Client: An isoleucine on a target strand stands out, with both the binder's helix and its strand resting against it. The target is a MurNAc-LAA domain-containing protein from Bacillota.

Target sequence: MALKGVVIDAGHGGSDPGASGNGIVEKDLTLLISKYMYDRLRELGIPTYITRTTDETIDSTERTNRIKNAFGTSKDVIVISNHINAGGANGKNVGKV

Starting minibinder: GEEVEASSESERVMREMVEELRRIMEELAELLRRLGLISSYEISLFRDEDGILVLRLRLRPPQ

Modelled complex:
Amino acid sequence: MALKGVVIDAGHGGSDPGASGNGIVEKDLTLLISKYMYDRLRELGIPTYITRTTDETIDSTERTNRIKNAFGTSKDVIVISNHINAGGANGKNVGKV
Amino acid sequence: GEEVEASSESERVMREMVEELRRIMEELAELLRRLGLISSYEISLFRDEDGILVLRLRLRPPQ
């Protein structure tokens, strides 16, 4: 087994709040989810990095840099991507519009 | 042969890790659904352009 580590990518943040119509701001929920998973993985002894622990804006370049700097880029790295879809069903090519 | 065993073992270990991570994600998502914070969720697995294995959790807000 050659798992190098798990990167937890907390989606949204800062200027990208996500949906907020029900008293919940999506950026806060993604951060909560990401911190929970971070704690669980550390309890399991898994090398784990989390891209943000605060309400900050991370553009795609900075996000990629944080992911790549954690454990490198290889098939032995897992990224957990936590997002709340505010704008589209496909999710892959539906950004913040 | 013997080389097949080594390749299969590596793939199996990664799959087991993904399954454990998926269970953690589902556990959390189910709690959020019971609390009314989301209406549904979707978990997908794919490799990105760099070959990194991505486990994506998508949450749907309540109506």
């Amino acid at each position: 087994m050659a798992l190098k580590g798990v990167v937890i990518d907390a989606g949204h943040g800062g200027s990208d709040p996500g949906a907020s119509g029900n008293g919940i701001v999506e950026k806060d929920l993604t951060l909560l989810i990401s911190k929970y998973m971070y704690d669980r993985l550390r309890e399991l002894g898994i090398p784990t990095y989390i891209t943000r622990t605060t309400d900050e804006t991370i553009d795609s370049t900075e996000r990629t840099n944080r992911i790549k700097n954690a454990f490198g880029t290889s098939k032995d790295v897992i990224v957990i991507s936590n997002h709340i879809n505010a704008g589209g069903a496909n999710g892959k090519n539906v950004g913040k519009v | 042969g013997e080389e097949v065993e080594a390749s299969s073992e590596s793939e199996r270990v990664m799959r087991e890790m993904v399954e454990e991570l998926r269970r953690i994600m589902e556990e959390l998502a189910e709690l959020l659904r019971r609390l009314g914070l989301i209406s549904s969720y979707e978990i997908s697995l794919f490799r990105d352009e760099d070959g990194i294995l991505v486990l994506r959790l998508r949450l749907r807000p309540p109506q």

Consultant: That is target Ile78. The binder's helix covers a hydrophobic face, while its second strand pairs with the target's backbone from Val77 to Asn85. All structures and outcomes here are computed predictions, not measurements. Mutations are in the binder, and the residues they contact are the target's.

Client: Is E27Y+L55S a gain or a loss for binding?

Consultant: A predicted loss. Tyr27 gives up the salt bridge to Arg40. Ser55 pairs with Ser81 and His83 instead of Val79 and Ser81, and the binder sits differently. Either mutation could be responsible.

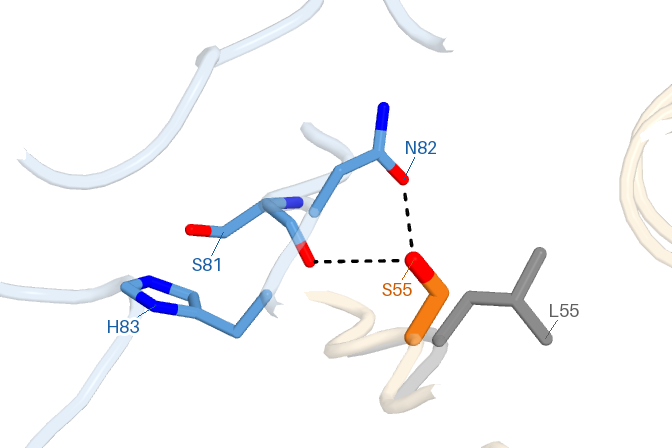
L55S near target Ser81, Asn82 and His83, the old binder overlaid on the new pose, with the old side chain gray, the new orange and target residues blue. Only one of the repeated predictions is pictured each time, with dashes for its possible hydrogen bonds; the text follows the consensus of the predictions, so the two can differ.

Client: Is binding lower or higher after M25N+L55T?

Consultant: Lower, as modelled. Asn25 largely loses methionine's contact with Met37. Thr55 keeps the strand pairing and touches Ile80, but its hydroxyl may suit that greasy neighbour poorly.

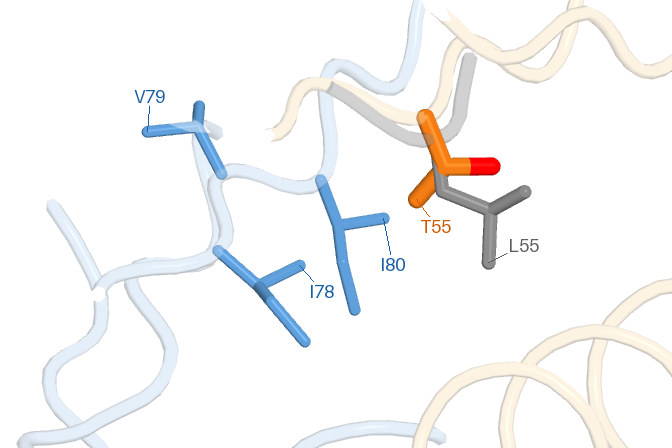
L55T with target Ile78, Val79 and Ile80.

Client: Does M17L+E30P+I52R bind less well than the best design so far?

Consultant: Yes, it is expected to. Leu17 trades Leu3 and Ile46 for Leu41, Arg52 keeps isoleucine's partners, and the pose shifts. Pro30 has no lasting target contact but could distort the helix.

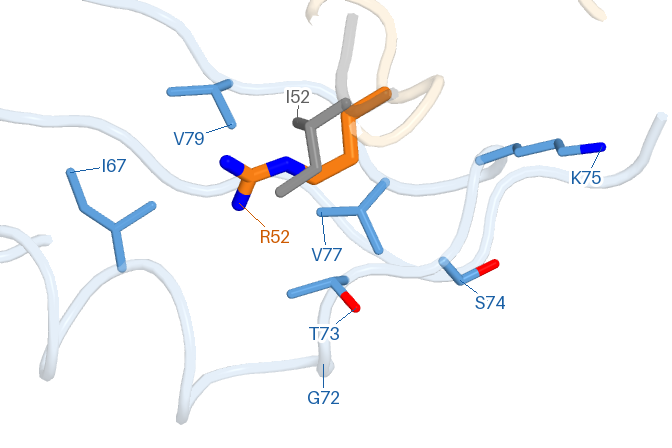
I52R with target Thr73, Val77 and Val79.

Client: Is G51A+L53Y favourable?

Consultant: No, unfavourable in the prediction. Ala51 still only grazes Ser74 and Lys75, and Tyr53 keeps leucine's backbone bonds and Ile78 contact. The contacts don't explain the loss.

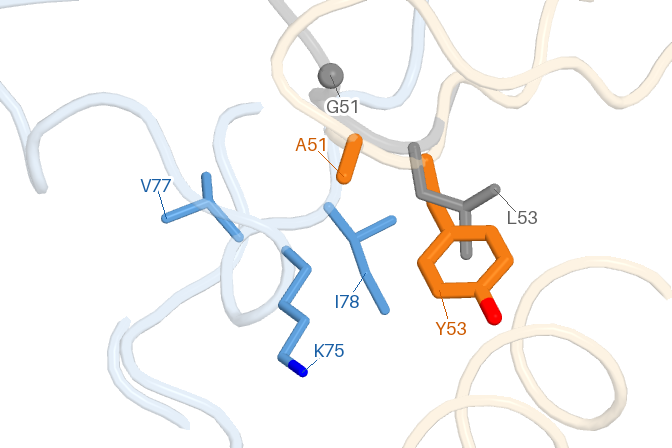
G51A+L53Y with target Lys75, Val77 and Ile78.

Client: Would L32Q+L37V be a gain or a loss?

Consultant: A predicted wash. Gln32 lets go of Ile33 but keeps Leu29, which Val37 now reaches too. These peripheral changes may offset each other.

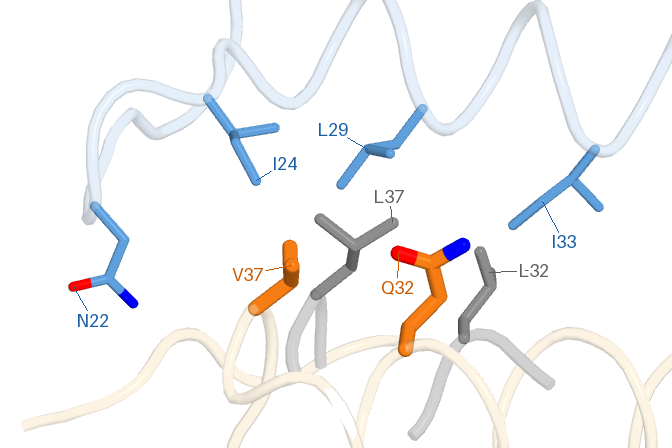
L32Q+L37V with target Ile24, Leu29 and Ile33.

Client: Does I52T+L59K lower or raise binding?

Consultant: It is predicted to lower it. Thr52 swaps Thr73 packing for a hydrogen bond to Ser74's backbone. Lys59 loses Ile33 and the backbone bonds to His83 and Asn85, so the strand's end probably loosens.

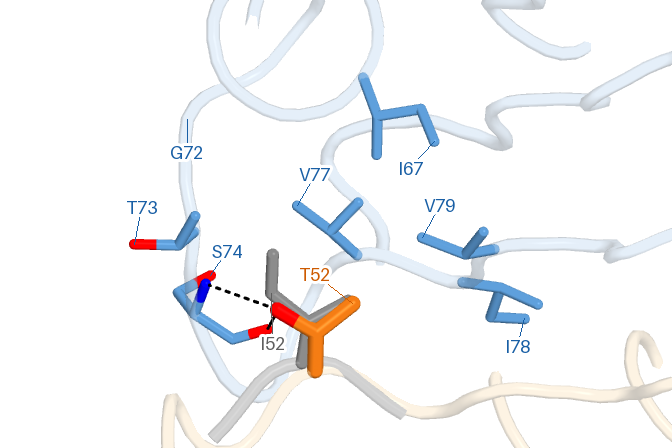
I52T with target Thr73, Ser74, Val77 and Val79.

Client: Does L32F+R56Q bind less well?

Consultant: No, about as well, by prediction. Phe32 adds the target's own Leu32 to Leu29 and Ile33, and Gln56 lies against Ser81 as arginine does. The extra contact brings no evident benefit.

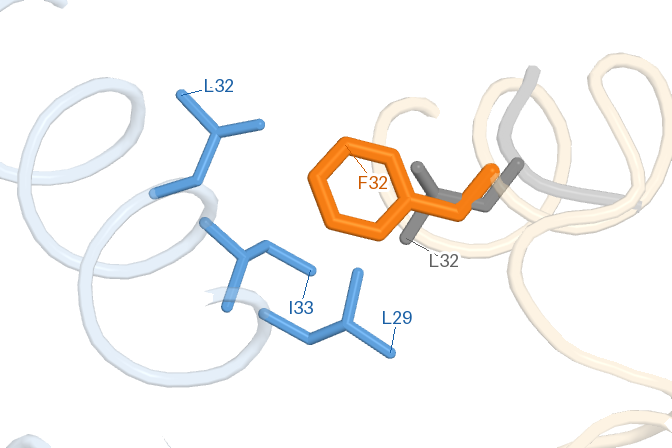
L32F with target Leu29, Leu32 and Ile33.

Client: Is L21F+L59M a favourable change?

Consultant: Yes, the prediction is favourable, and both carry forward. Phe21 keeps Val6, Leu41, Ile78 and Ile80 and adds Ile46, plausibly filling this hydrophobic pocket better. Met59 preserves leucine's packing and backbone bonds. Their shares of the gain can't be separated.

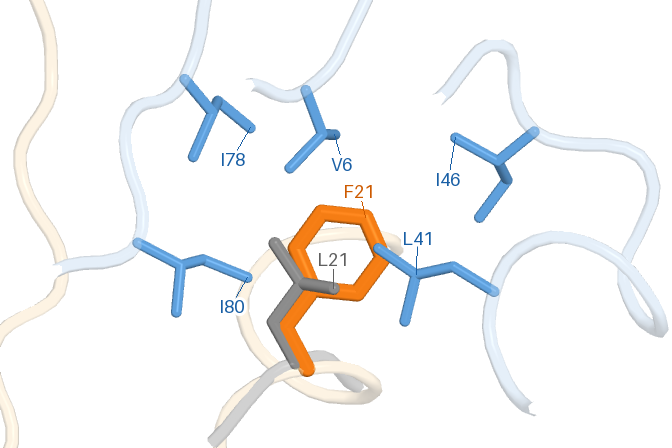
L21F with target Val6, Leu41, Ile46, Ile78 and Ile80.

Client: Is R56K+M59I a gain or a loss?

Consultant: A computed loss. Lys56 still touches Ser81, while Ile59 keeps the pairing but exchanges Ile33 for Leu29. Branching next to the backbone may fit poorly there.

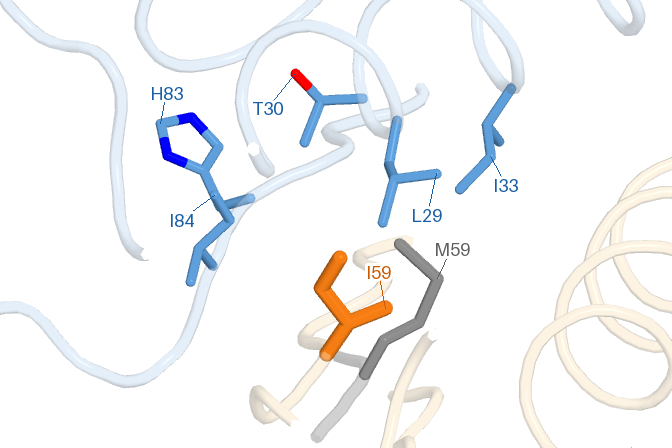
M59I with target Leu29, Ile33 and Ile84.

Client: Is binding lower or higher with M17W+I24M?

Consultant: Higher, as modelled, so this becomes the best design so far. Trp17 keeps Leu3 and trades Met1 for Ile46. Met24 keeps Met37 and moves from Arg40 to Leu41. Together they may cover the hydrophobic face more fully, and binder Ser10 gains a hydrogen bond to Asp76.

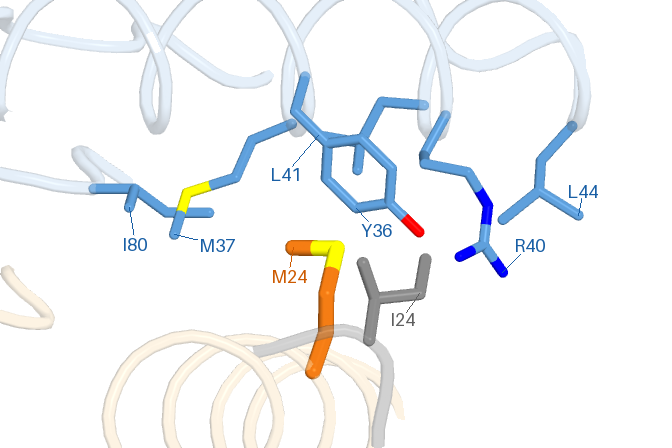
I24M with target Met37, Arg40 and Leu41.

Client: Does V18A+M25N+L55I bind less well than that?

Consultant: No, it is predicted to bind better, and all three stay. Ala18, like valine, hardly reaches Ile78. Asn25 exchanges packing on Met37 and Ile80 for a hydrogen bond to Asn82, while Ile55 keeps the pairing and picks up Ile80. M25N also appears in a losing candidate, with Thr55 and no Asn82 bond, so its value may depend on its neighbours.

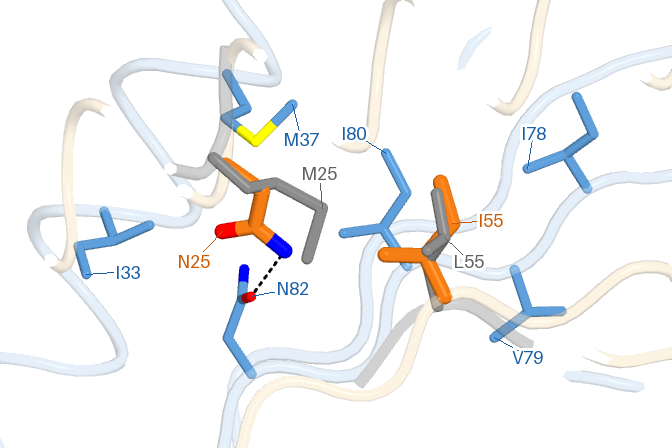
M25N+L55I with target Met37, Ile80 and Asn82.

Client: Is M59Y+R60Q favourable?

Consultant: No, it is computed to be unfavourable. Tyr59 hydrogen-bonds to Asn82 but loses Thr30, and binder Leu57 loses its Asn82 contact. Gln60 settles against Asn85, which arginine only brushes. The ring may crowd this corner.

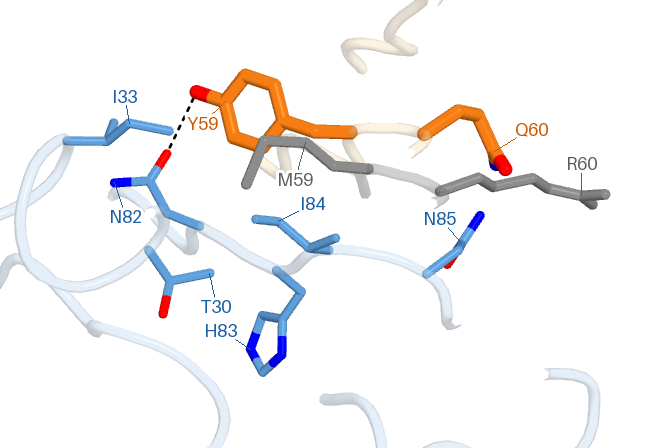
M59Y+R60Q with target Thr30, Asn82, Ile84 and Asn85.

Client: Is L32Q+L53H a gain or a loss?

Consultant: A large predicted loss. Gln32 still touches Ile33. His53 keeps its backbone bonds but loses Ile78, and binder Arg47 releases Lys75. Since L32Q is tolerated in an earlier candidate, I suspect the polar histidine.

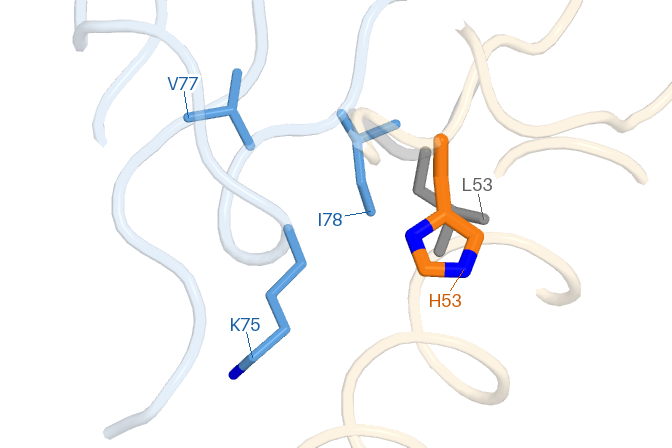
L53H with target Lys75, Val77 and Ile78.

Client: Where does F21V+L28F+R60L leave binding, lower or higher?

Consultant: Lower, by prediction. Val21 retains only Ile80 from the phenylalanine's pocket, probably leaving a cavity. Phe28 also trades Met37 for target Leu32, and Leu60 gains Asn85, so the cause isn't isolated.

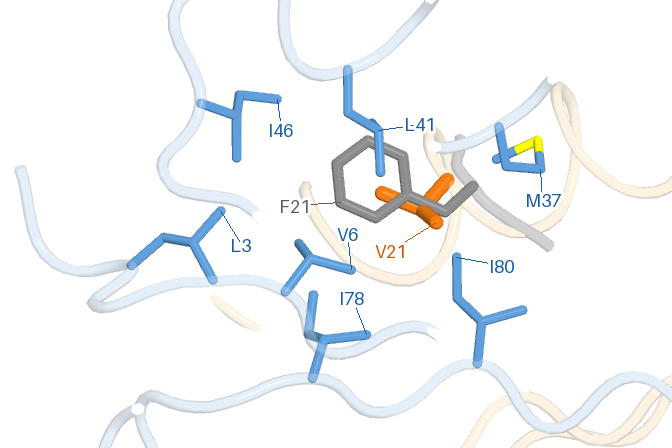
F21V with target Leu3, Val6, Leu41, Ile46, Ile78 and Ile80.

Client: Does M14V+I52Y bind less well?

Consultant: No, it is modelled as about equal, and isn't kept. Val14 trades Val77 for Ala2. Tyr52 adds Ile67 and Gly72, hydrogen-bonding to the latter's backbone, but binder Leu53 loses Ile78. Gains and losses may cancel.

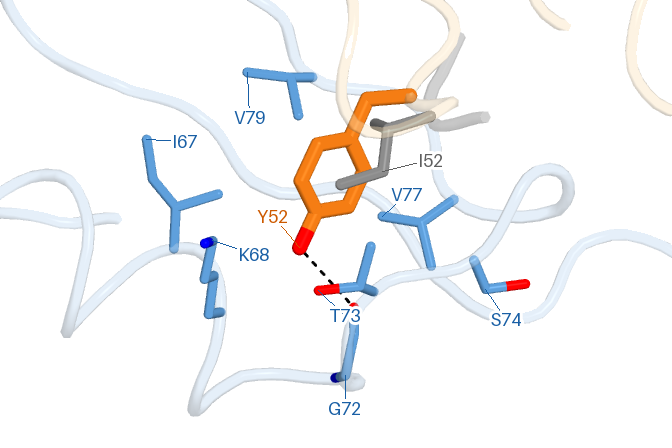
I52Y with target Ile67, Gly72, Thr73, Val77 and Val79.

Client: Is N25Y+I38L favourable?

Consultant: Unfavourable, in the model. Tyr25 replaces the Asn82 hydrogen bond with packing on Ile33, Met37 and Ile80, while Leu38 remains marginal to Leu29. The pose shifts and binder Phe21 loses Ile80, suggesting the tyrosine is too bulky.

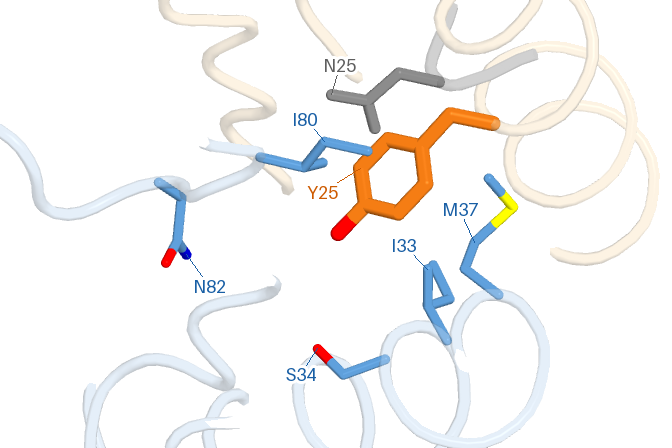
N25Y with target Ile33, Met37, Ile80 and Asn82.

Client: Would I55F+M59I be a gain or a loss?

Consultant: A large loss, as predicted. Phe55 keeps the pairing and Ile80, but Ile59 drops Thr30 and Ile33 for Leu29. Binder Phe21 loses Leu3 and binder Leu28 loses Met37, so the new ring may push the helix out of place.

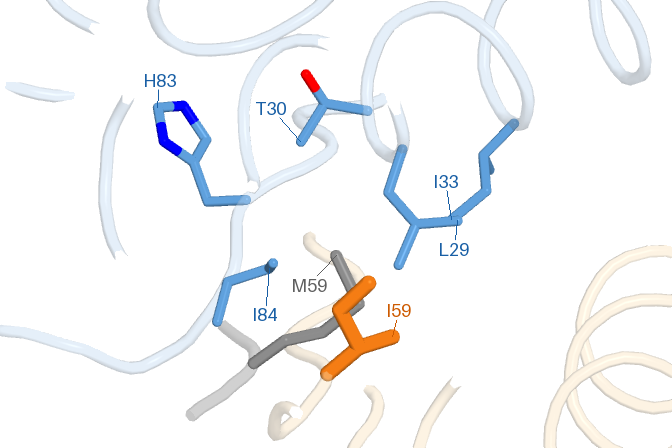
M59I with target Leu29, Thr30, Ile33 and Ile84.

Client: Is binding lower or higher after L53Y+R60W?

Consultant: It is expected to be lower. Trp60 spreads over Asn85, Gly88 and Gly91, but Tyr53 loses Ile78 and its backbone bond to Val77. Binder Arg47 also loses its hydrogen bond to Lys75, leaving like charges close together. Rings at position 53 seem to fit poorly.

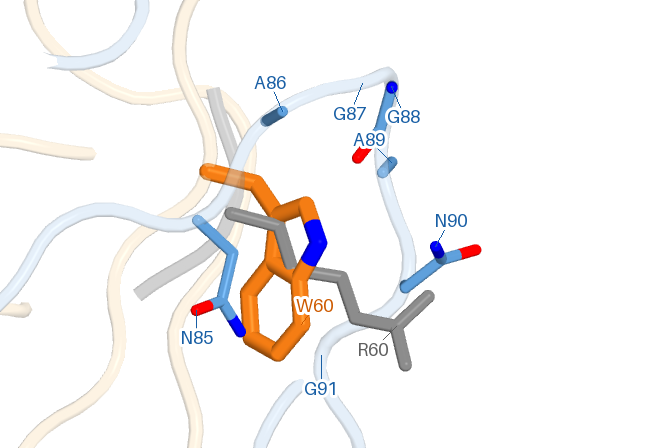
R60W with target Asn85, Gly88 and Gly91.

Client: Which design is best overall?

Consultant: The one carrying M17W+V18A+L21F+I24M+M25N+L55I+L59M. It is predicted to bind far better than the start, with a confidently modelled interface.

Final sequence: GEEVEASSESERVMREWAEEFRRMNEELAELLRRLGLISSYEISLFRDEDGILVIRLRMRPPQ

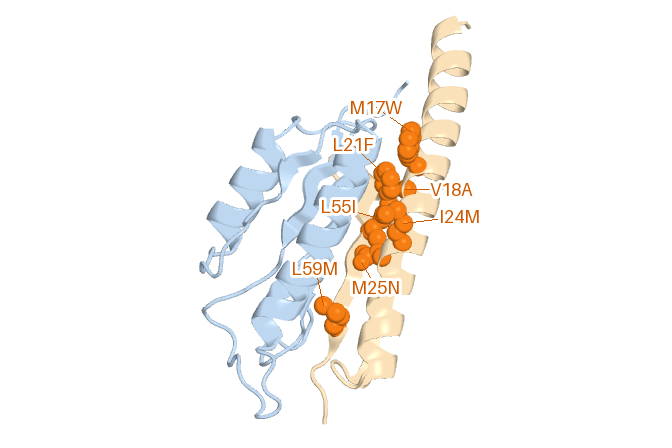
The final complex, with the target pale blue, the binder pale orange and side chains that differ from the start as orange spheres.

Client: What does this target want from a binder?

Consultant: The predictions favour continuous strand pairing beside a well-filled hydrophobic face. Binder positions 53, 55, 57 and 59 bond to the target's backbone from Val77 to Asn85. They do best with nonaromatic hydrophobic side chains: leucine at 53 against Ile78, isoleucine at 55 against Ile80, leucine at 57, and flexible methionine at 59 against Thr30, Ile33 and Ile84.

On the helix, the predictions favour large hydrophobic residues: Phe21 in the pocket of Val6, Leu41, Ile46, Ile78 and Ile80, Trp17 over Leu3 and Ile46, and Met24 and Leu28 against Met37. Small, polar Asn25 suits Asn82 when Ile55 accompanies it. Binder position 32 looks tolerant.

Though these mutations are never tested alone, the predictions argue against polar or aromatic residues at 53 and 55, lysine, isoleucine or tyrosine at 59, a small residue at 21, tyrosine at 25 and proline within the helix. Added contacts at the rim don't appear to repay disturbing the core.